How can a small protein grip a surface that mixes greasy methionines and aromatic rings with charged side chains and the exposed backbone of a loop? That is the problem posed by this site on a globin domain-containing protein from Rhabditida.

Target sequence: MVVNTDLLKKHASQYKMGRDTAAEYHKQLFTLHPDLAEPYGAEDIDPDSLVRSQKFMMYGSSELQYFFRLPTVFGDDRQWRSALGSFKEHYDDVGFPLEKFNKVTDAFLAAMAKNAGGVTPEQKKGWEELLSKAYADMKSWGWY

Starting minibinder, 64 residues: GKKVLEVFEKFSDEELDKFFSLANKARQNPEKFELFLAFFSADNGDLSEEEVEEIYEYARRIFQ

Modelled complex:
């Protein structure tokens, strides 16, 4: 599989992490997939209110940075597995079911569209391929 | 991991702004990015809460 990792690294660098942007991924995730709010204890919370939540600023700052790490390690099998392992450990702590990882891409792209200067077709394709590879690899390793 | 989340939830708005400034700077340098991400690793279960805070303070000083 060939992924334009330089394009994706540059796209990730456009996302300025801050109090106004850190929770956006989870806002999008719970808007698009309300059932995924339950592992975070957020099933009764309006997703629009998450941008003021310190809990989701922290979840967002960690989870977005795990996404941003992936293109920097793609192509080195040991580092790729290690990076996904850290992501999995985080999800295990939250209670997020790893088999639902295929549901995160549209929410991630929505956050990038809002806070990383938009998403071009090439950027969208690149992230979709990268995250699809991550999902497939975690399955092949027996992690879900 | 979880200990980092507990520390983070106690931050003031000023401390949050400083944290995010550091996070943005860290992504500009691959070695610093890996160090900064250590705060979010679930394998920090071998570290005490004090050790997690020391790593954060160290990262903050490097990235000033």
């Amino acid at each position: 599989m060939v992924v334009n990792t330089d394009l994706l690294k540059k796209h990730a660098s456009q996302y300025k992490m801050g109090r106004d942007t850190a929770a956006e991924y989870h806002k999008q995730l719970f808007t698009l997939h309300p059932d995924l709010a339950e592992p975070y204890g957020a099933e009764d919370i309006d997703p629009d209110s998450l941008v003021r939540s310190q809990k989701f600023m922290m979840y967002g700052s960690s989870e977005l940075q795990y996404f941003f790490r992936l293109p920097t390690v793609f192509g080195d099998d040991r580092q790729w597995r290690s990076a996904l392992g850290s992501f999995k450990e985080h999800y295990d702590d939250v209670g997020f079911p790893l088999e639902k990882f295929n549901k995160v891409t549209d929410a991630f792209l929505a956050a990038m569209a809002k806070n990383a200067g938009g998403v071009t077709p090439e950027q969208k394709k690149g992230w979709e391929e990268l995250l699809s590879k991550a999902y497939a690899d975690m399955k092949s390793w027996g992690w879900y | 991991g979880k200990k980092v989340l507990e520390v983070f939830e106690k931050f003031s708005d000023e401390e949050l702004d400083k944290f995010f400034s550091l996070a943005n700077k860290a992504r500009q340098n691959p070695e610093k990015f890996e160090l900064f991400l250590a705060f979010f690793s679930a394998d920090n279960g071998d570290l005490s809460e004090e050790e997690v805070e020391e790593i954060y303070e160290y990262a903050r000083r490097i990235f000033q």

Every structure and effect described here is computed, not measured, and rests on a model's assessment of the interface. Each round mutates the running best, initially the starting binder, and its mutations carry forward only if the prediction improves.

## Round 1

Does N24Y+E34Q strengthen binding to the target?

Prediction: No, modelled binding gets much weaker. Binder N24, on helix 2, originally hydrogen-bonds to the backbone of target M17, while binder E34, on helix 3, forms a salt bridge with target R69. The variant cannot be placed reliably, and either the bulky ring or the lost charge could be responsible.

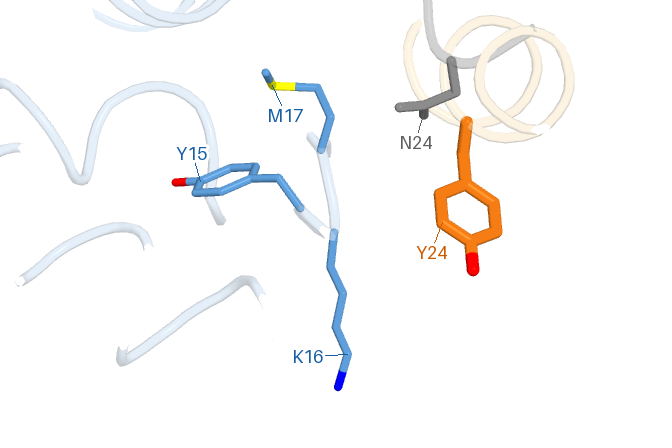
N24Y beside target Y15, K16 and M17, with the old side chain gray, the new one orange and target residues blue. Here and below, any dashes link polar atoms that lie close in one sampled model; a bond that most other predictions lack is treated as absent in the text.

## Round 2

If we make L37H, do we lose affinity?

Prediction: Yes, predicted affinity falls. Binder L37, on helix 3, rests against target Q65, and with histidine there the docking becomes uncertain. A flat, polar ring probably replaces leucine's aliphatic packing poorly.

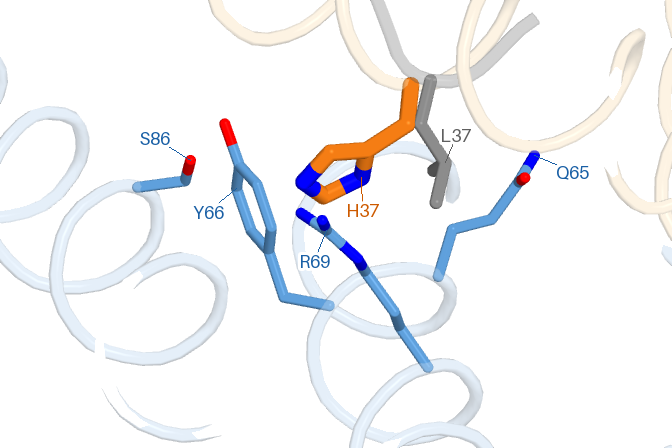
L37H with target Q65, Y66 and R69.

## Round 3

Does F11I+E34D+L37S impair binding?

Prediction: Yes, computed binding is impaired. Binder F11, in a loop, has a backbone hydrogen bond with target Q54. No dependable complex emerges, but aspartate may fall short of target R69, and serine offers target Q65 less surface than leucine.

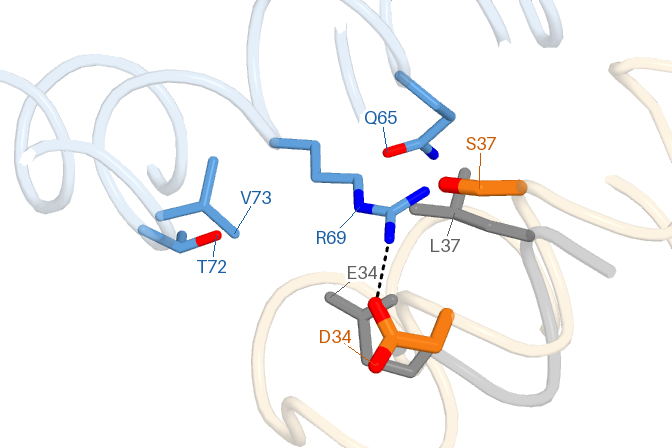
E34D and L37S near target Q65, R69 and T72.

## Round 4

Is F11Q+R27I+E34R deleterious to binding?

Prediction: Yes, it is expected to be deleterious. Binder R27, on helix 2, donates hydrogen bonds to the backbone of target A12 and Y15, which an isoleucine side chain cannot do. E34R also puts a positive charge where target R69 had an acidic partner. Both explanations are tentative because the binding geometry is unresolved.

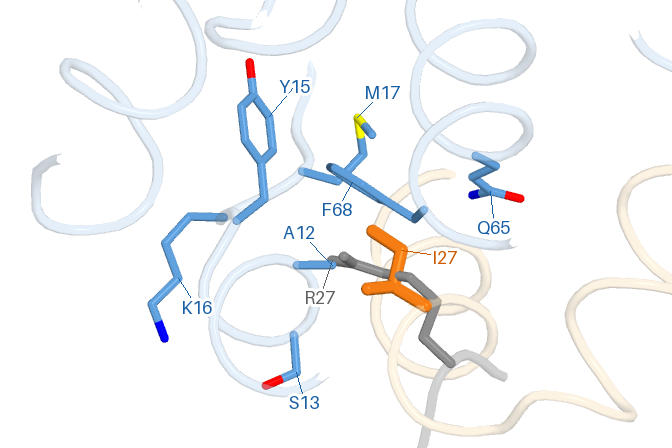
R27I among target A12, Y15, Q65 and F68.

## Round 5

What would you expect F20Q to do to binding strength, if anything?

Prediction: Probably weaken it. Binder F20, on helix 2, spreads its ring across target M17, G18, R19 and A22. Glutamine leaves the binder without a convincing placement, suggesting that this patch favors a broad nonpolar face.

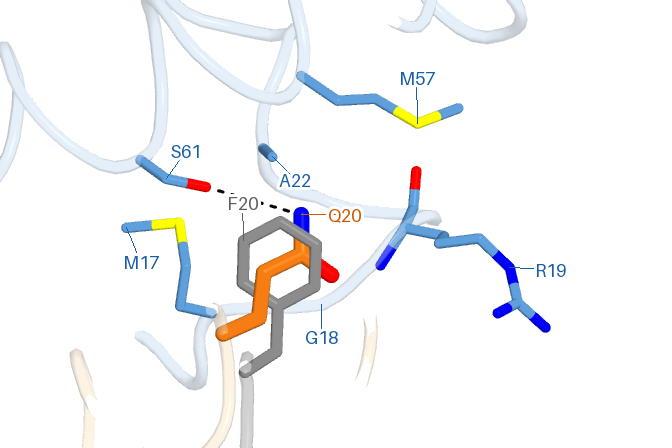
F20Q against target M17, G18, R19 and A22.

## Round 6

What does F11Y+N24D do to affinity?

Prediction: It lowers the modelled affinity. Tyrosine adds a hydroxyl to the binder's loop, while aspartate keeps asparagine's shape but loses its hydrogen-bond donor. That could break the link to the backbone of target M17, although the structure is too uncertain to tell.

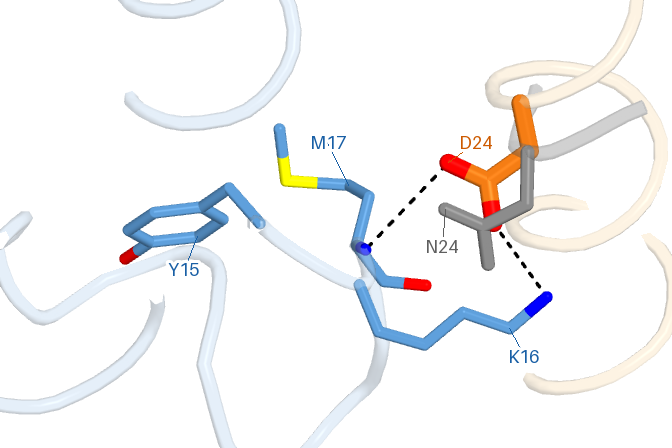
N24D beside target Y15, K16 and M17.

## Round 7

Does F20T+F40D strengthen binding?

Prediction: No, predicted binding gets much weaker. The binder gives up both the ring covering the target loop and its helix 3 ring against target S62. No clear docking remains, plausibly because small polar groups cannot replace that buried surface.

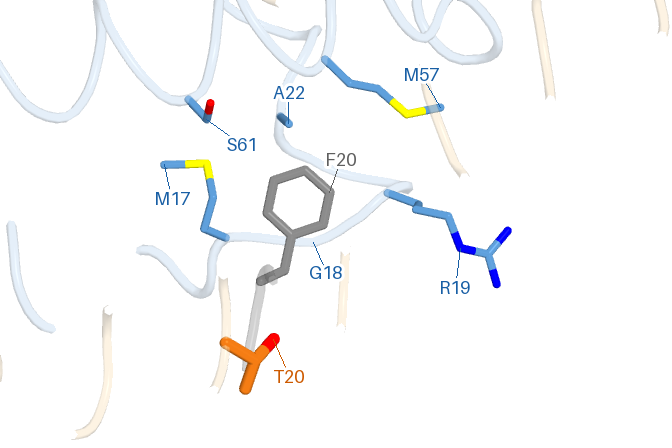
F20T, overlaid on the earlier design's pose, with target M17, G18, R19 and A22.

## Round 8

If we make L16E+F19N+R27F, do we lose affinity?

Prediction: Yes, computed affinity falls sharply. On helix 2, binder L16 originally lies against target R19 and Q54, and binder F19 grazes target S61. Making both polar while removing the donors at binder position 27 may upset packing and hydrogen bonding together, but there is no reliable complex to inspect.

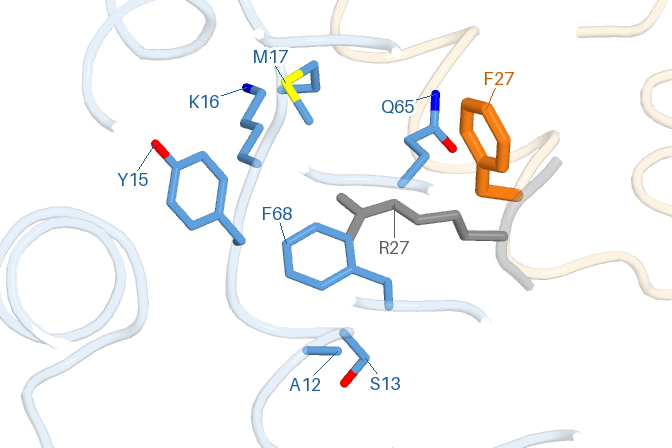
R27F, superimposed on the earlier design's pose, near target A12, Y15 and F68.

## Round 9

Does F11A+D17T+R27W impair binding?

Prediction: Yes, modelled binding is severely impaired. Threonine cannot keep the salt bridge from binder D17, on helix 2, to target R19, and rigid tryptophan is unlikely to reproduce arginine's bonds to the target backbone. The binder's loop also loses a ring. With the placement in doubt, no single cause stands out.

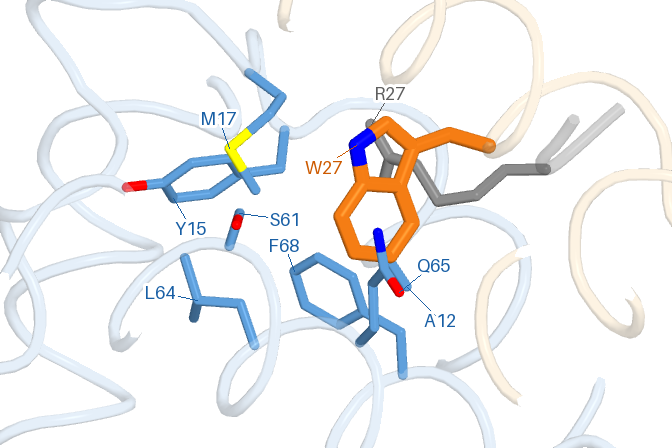
R27W among target A12, Y15, M17 and F68.

## Round 10

Is E9Q+A23N+F40A deleterious to binding?

Prediction: Yes, it is predicted to be deleterious. Binder positions 9, on helix 1, and 23, on helix 2, only brush the target before and after. The clearest change is the lost contact between binder position 40 and target S62, a plausible cause that this round does not isolate. The starting design remains the running best.

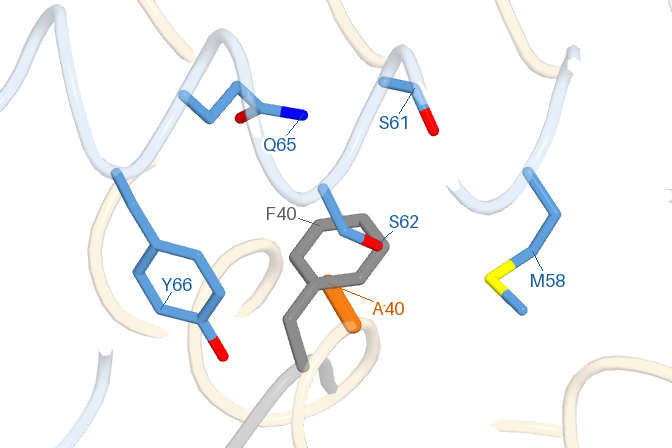
F40A facing target M58, S61 and S62.

## Round 11

What would you expect G1M+L16Q+F33R to do to binding strength?

Prediction: Probably strengthen it. At the binder's N-terminus, M1 reaches target Y59, where glycine had no lasting contact. Binder Q16 trades leucine's packing for a hydrogen bond to target R19. On helix 3, binder R33 gives up target Q65 and F68 but stays against R69 and hydrogen-bonds to T72.

Elsewhere, binder D13 exchanges its salt bridge with target R19 for a backbone hydrogen bond. Added packing and better-matched polar groups may both help, and all three mutations enter the running best.

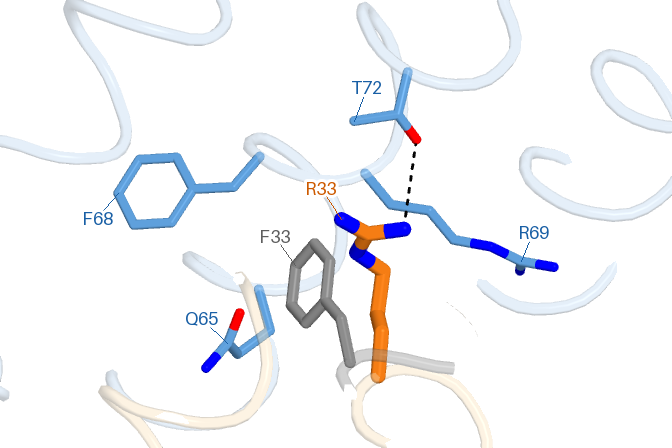
F33R with target Q65, F68, R69 and T72.

## Round 12

What does F20W+E34R+F40Y do to affinity?

Prediction: It lowers the expected affinity. Binder W20 keeps the old ring's contacts and adds target S61, while binder Y40 loses that serine but retains target M58 and S62. The charge reversal removes the salt bridge to target R69, making it a likely contributor, though the larger rings may also matter.

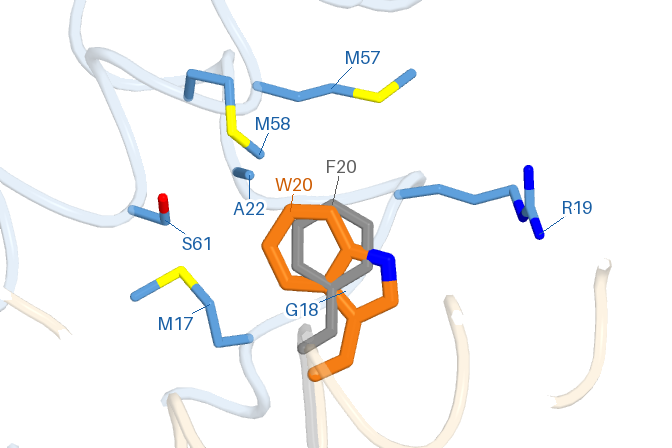
F20W against target M17, R19, A22, M57 and S61.

## Round 13

Does A26F+R33V strengthen binding?

Prediction: No, computed binding gets much weaker. Binder A26, on helix 2, skims target Q65, and phenylalanine there finds no consistent partner. Binder V33 still meets target R69 but cannot hydrogen-bond to T72. These modest changes do not fully explain so large a drop.

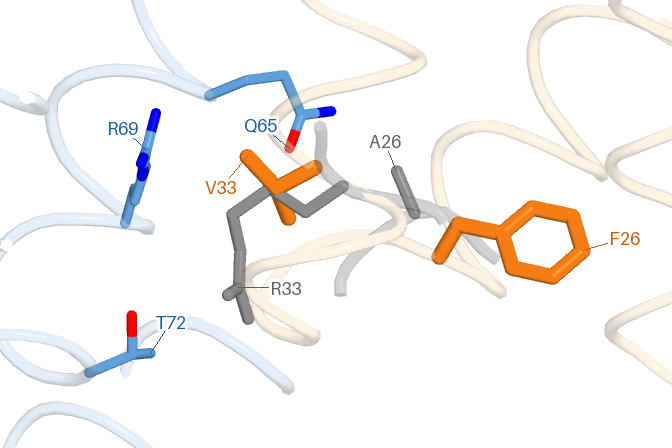
R33V and A26F near target Q65, R69 and T72.

## Round 14

If we make N24Q+L37S, do we lose affinity?

Prediction: Yes, predicted affinity falls steeply. The binder no longer docks convincingly. Glutamine's extra carbon may misalign the amide that bonds to the backbone of target M17, while serine probably sacrifices the packing of binder L37, which in the running best meets target Y66.

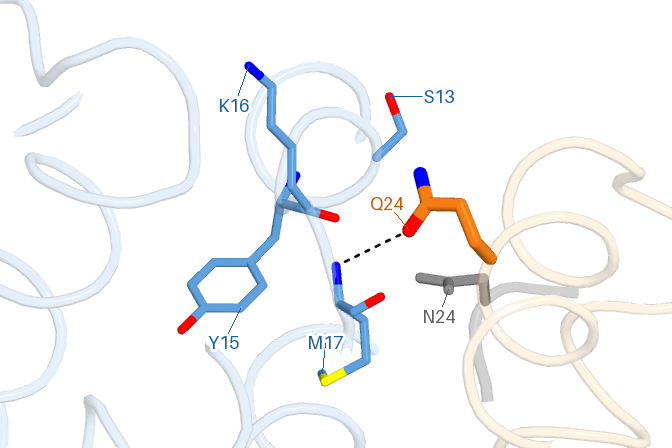
N24Q beside target Y15, K16 and M17.

## Round 15

Does E9Q+R27Q impair binding?

Prediction: No, it improves modelled binding. Binder position 9 contacts target Q54 either way. Binder Q27 preserves the hydrogen bond to the backbone of target Y15 and the contact with F68, and adds packing against target M17 and a hydrogen bond to Q65. An amide that both donates and accepts may suit this spot, although neither mutation is tested alone. Both join the running best.

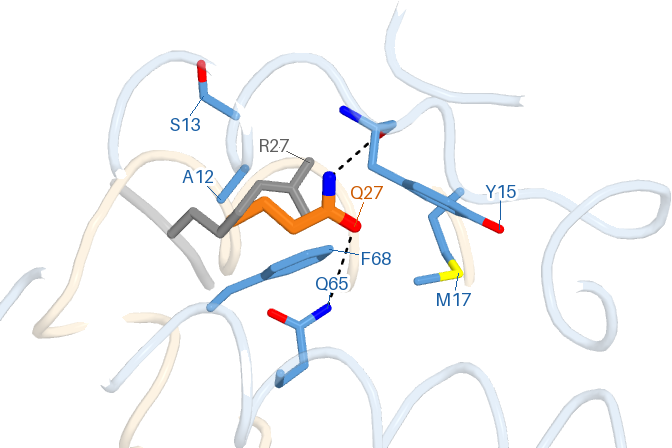
R27Q among target Y15, M17, Q65 and F68.

## Round 16

Is A23L deleterious to binding?

Prediction: No, it is expected to be strongly advantageous. Binder A23 packs only against target M17, whereas leucine also reaches target S61 and Q65. Neighbors adjust: binder F19 and F36 relinquish target S61, binder F40 picks it up, and binder Q16 gains a hydrogen bond to target Q54. Leucine apparently fills spare room between the target's loop and helix, and it is carried forward.

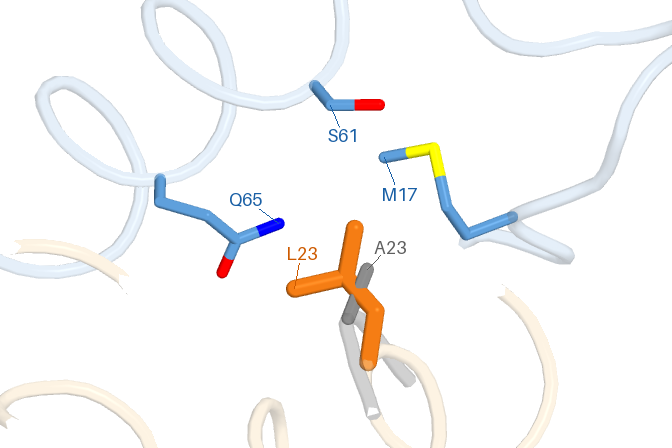
A23L with target M17, S61 and Q65.

## Round 17

What would you expect E6S+F40A+N44E to do to binding strength?

Prediction: Probably weaken it greatly. Binder position 6, on helix 1, has no stable target contact in either form. Alanine at binder position 40 reduces the packing against target S61 and S62 to a faint touch on S62, and binder loop position 44 loses target D93. Either loss could contribute.

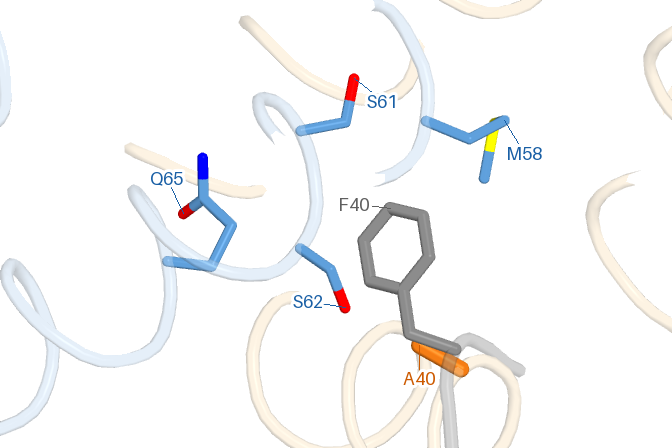
F40A near target S61, S62 and Q65.

## Round 18

What does F40A alone do to affinity?

Prediction: It lowers the computed affinity substantially. Binder A40 scarcely reaches target S62, and binder Q16 loses its hydrogen bond to target Q54. New packing by binder L5, Q9 and D13 does not compensate. This mutation suffices for a large loss, probably because a methyl group cannot cover the small target serines as a ring does.

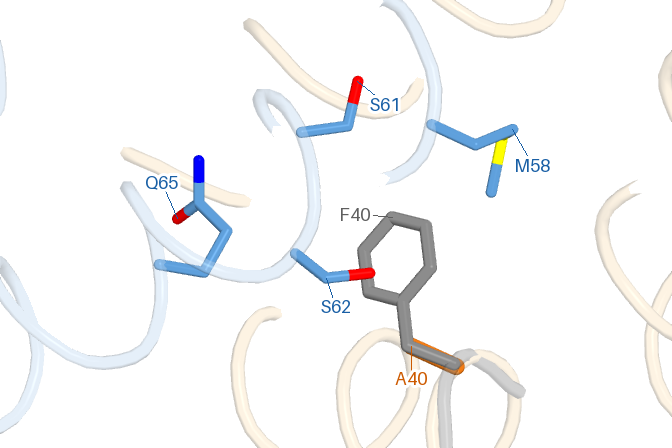
F40A opposite target M58, S61, S62 and Q65.

## Round 19

Does F40A+N44E+G45K strengthen binding?

Prediction: No, modelled binding gets much weaker. Binder E44 hydrogen-bonds to target H90 but sits near the like charges of target E89 and D93, while binder K45 only grazes E89. These loop changes fail to make up for the missing ring, and the running best stands.

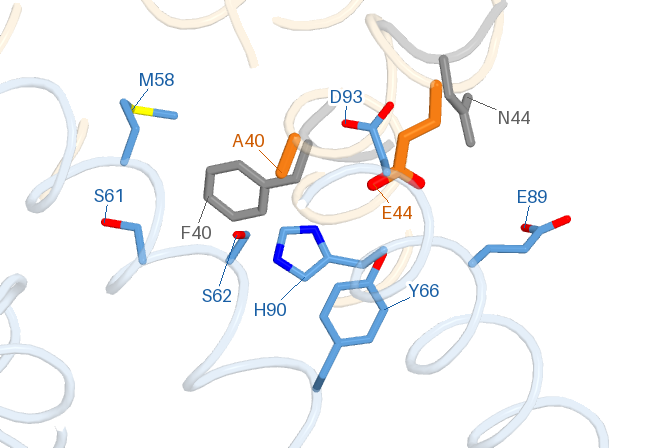
N44E and F40A with target S62, E89, H90 and D93.

## The resulting binder

The overall best comes from round 16. It carries G1M+E9Q+L16Q+A23L+R27Q+F33R, has a confidently modelled interface, and is predicted to bind far better than the start.

Final sequence: MKKVLEVFQKFSDEEQDKFFSLLNKAQQNPEKRELFLAFFSADNGDLSEEEVEEIYEYARRIFQ

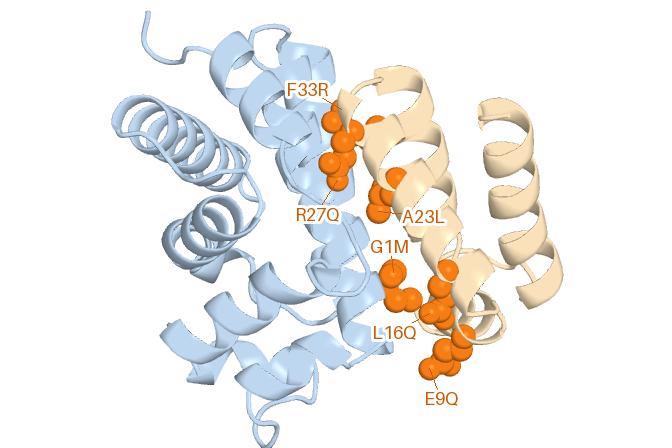
The final complex, with the target pale blue, the binder pale orange and side chains that differ from the start as orange spheres.

## What this target wants

The predictions favor a nonpolar center on binder helices 2 and 3: F20 over the target loop around M17, L23 between target M17, S61 and Q65, L37 against target Q65, Y66 and R69, and F40 over target S61 and S62. Single mutations support each choice. Binder M1, V4, L5 and F8 extend the packing along the target helix from Q54 to Y59.

Around this center, the favored side chains are polar, though the evidence comes from combined mutations. Binder N24 and Q27 offer amides to the target loop's backbone, and binder Q16 bonds to target R19 and Q54. The binder's acidic D17 and E34 pair with target R19 and R69 respectively, and its long R33 lies along target Q65, F68 and R69.

The predictions disfavor small or polar replacements at binder positions 20, 37 and 40. More tentatively, they argue against hydrophobic residues at 27, replacing N24, and shortening, neutralizing or reversing the acid at 34.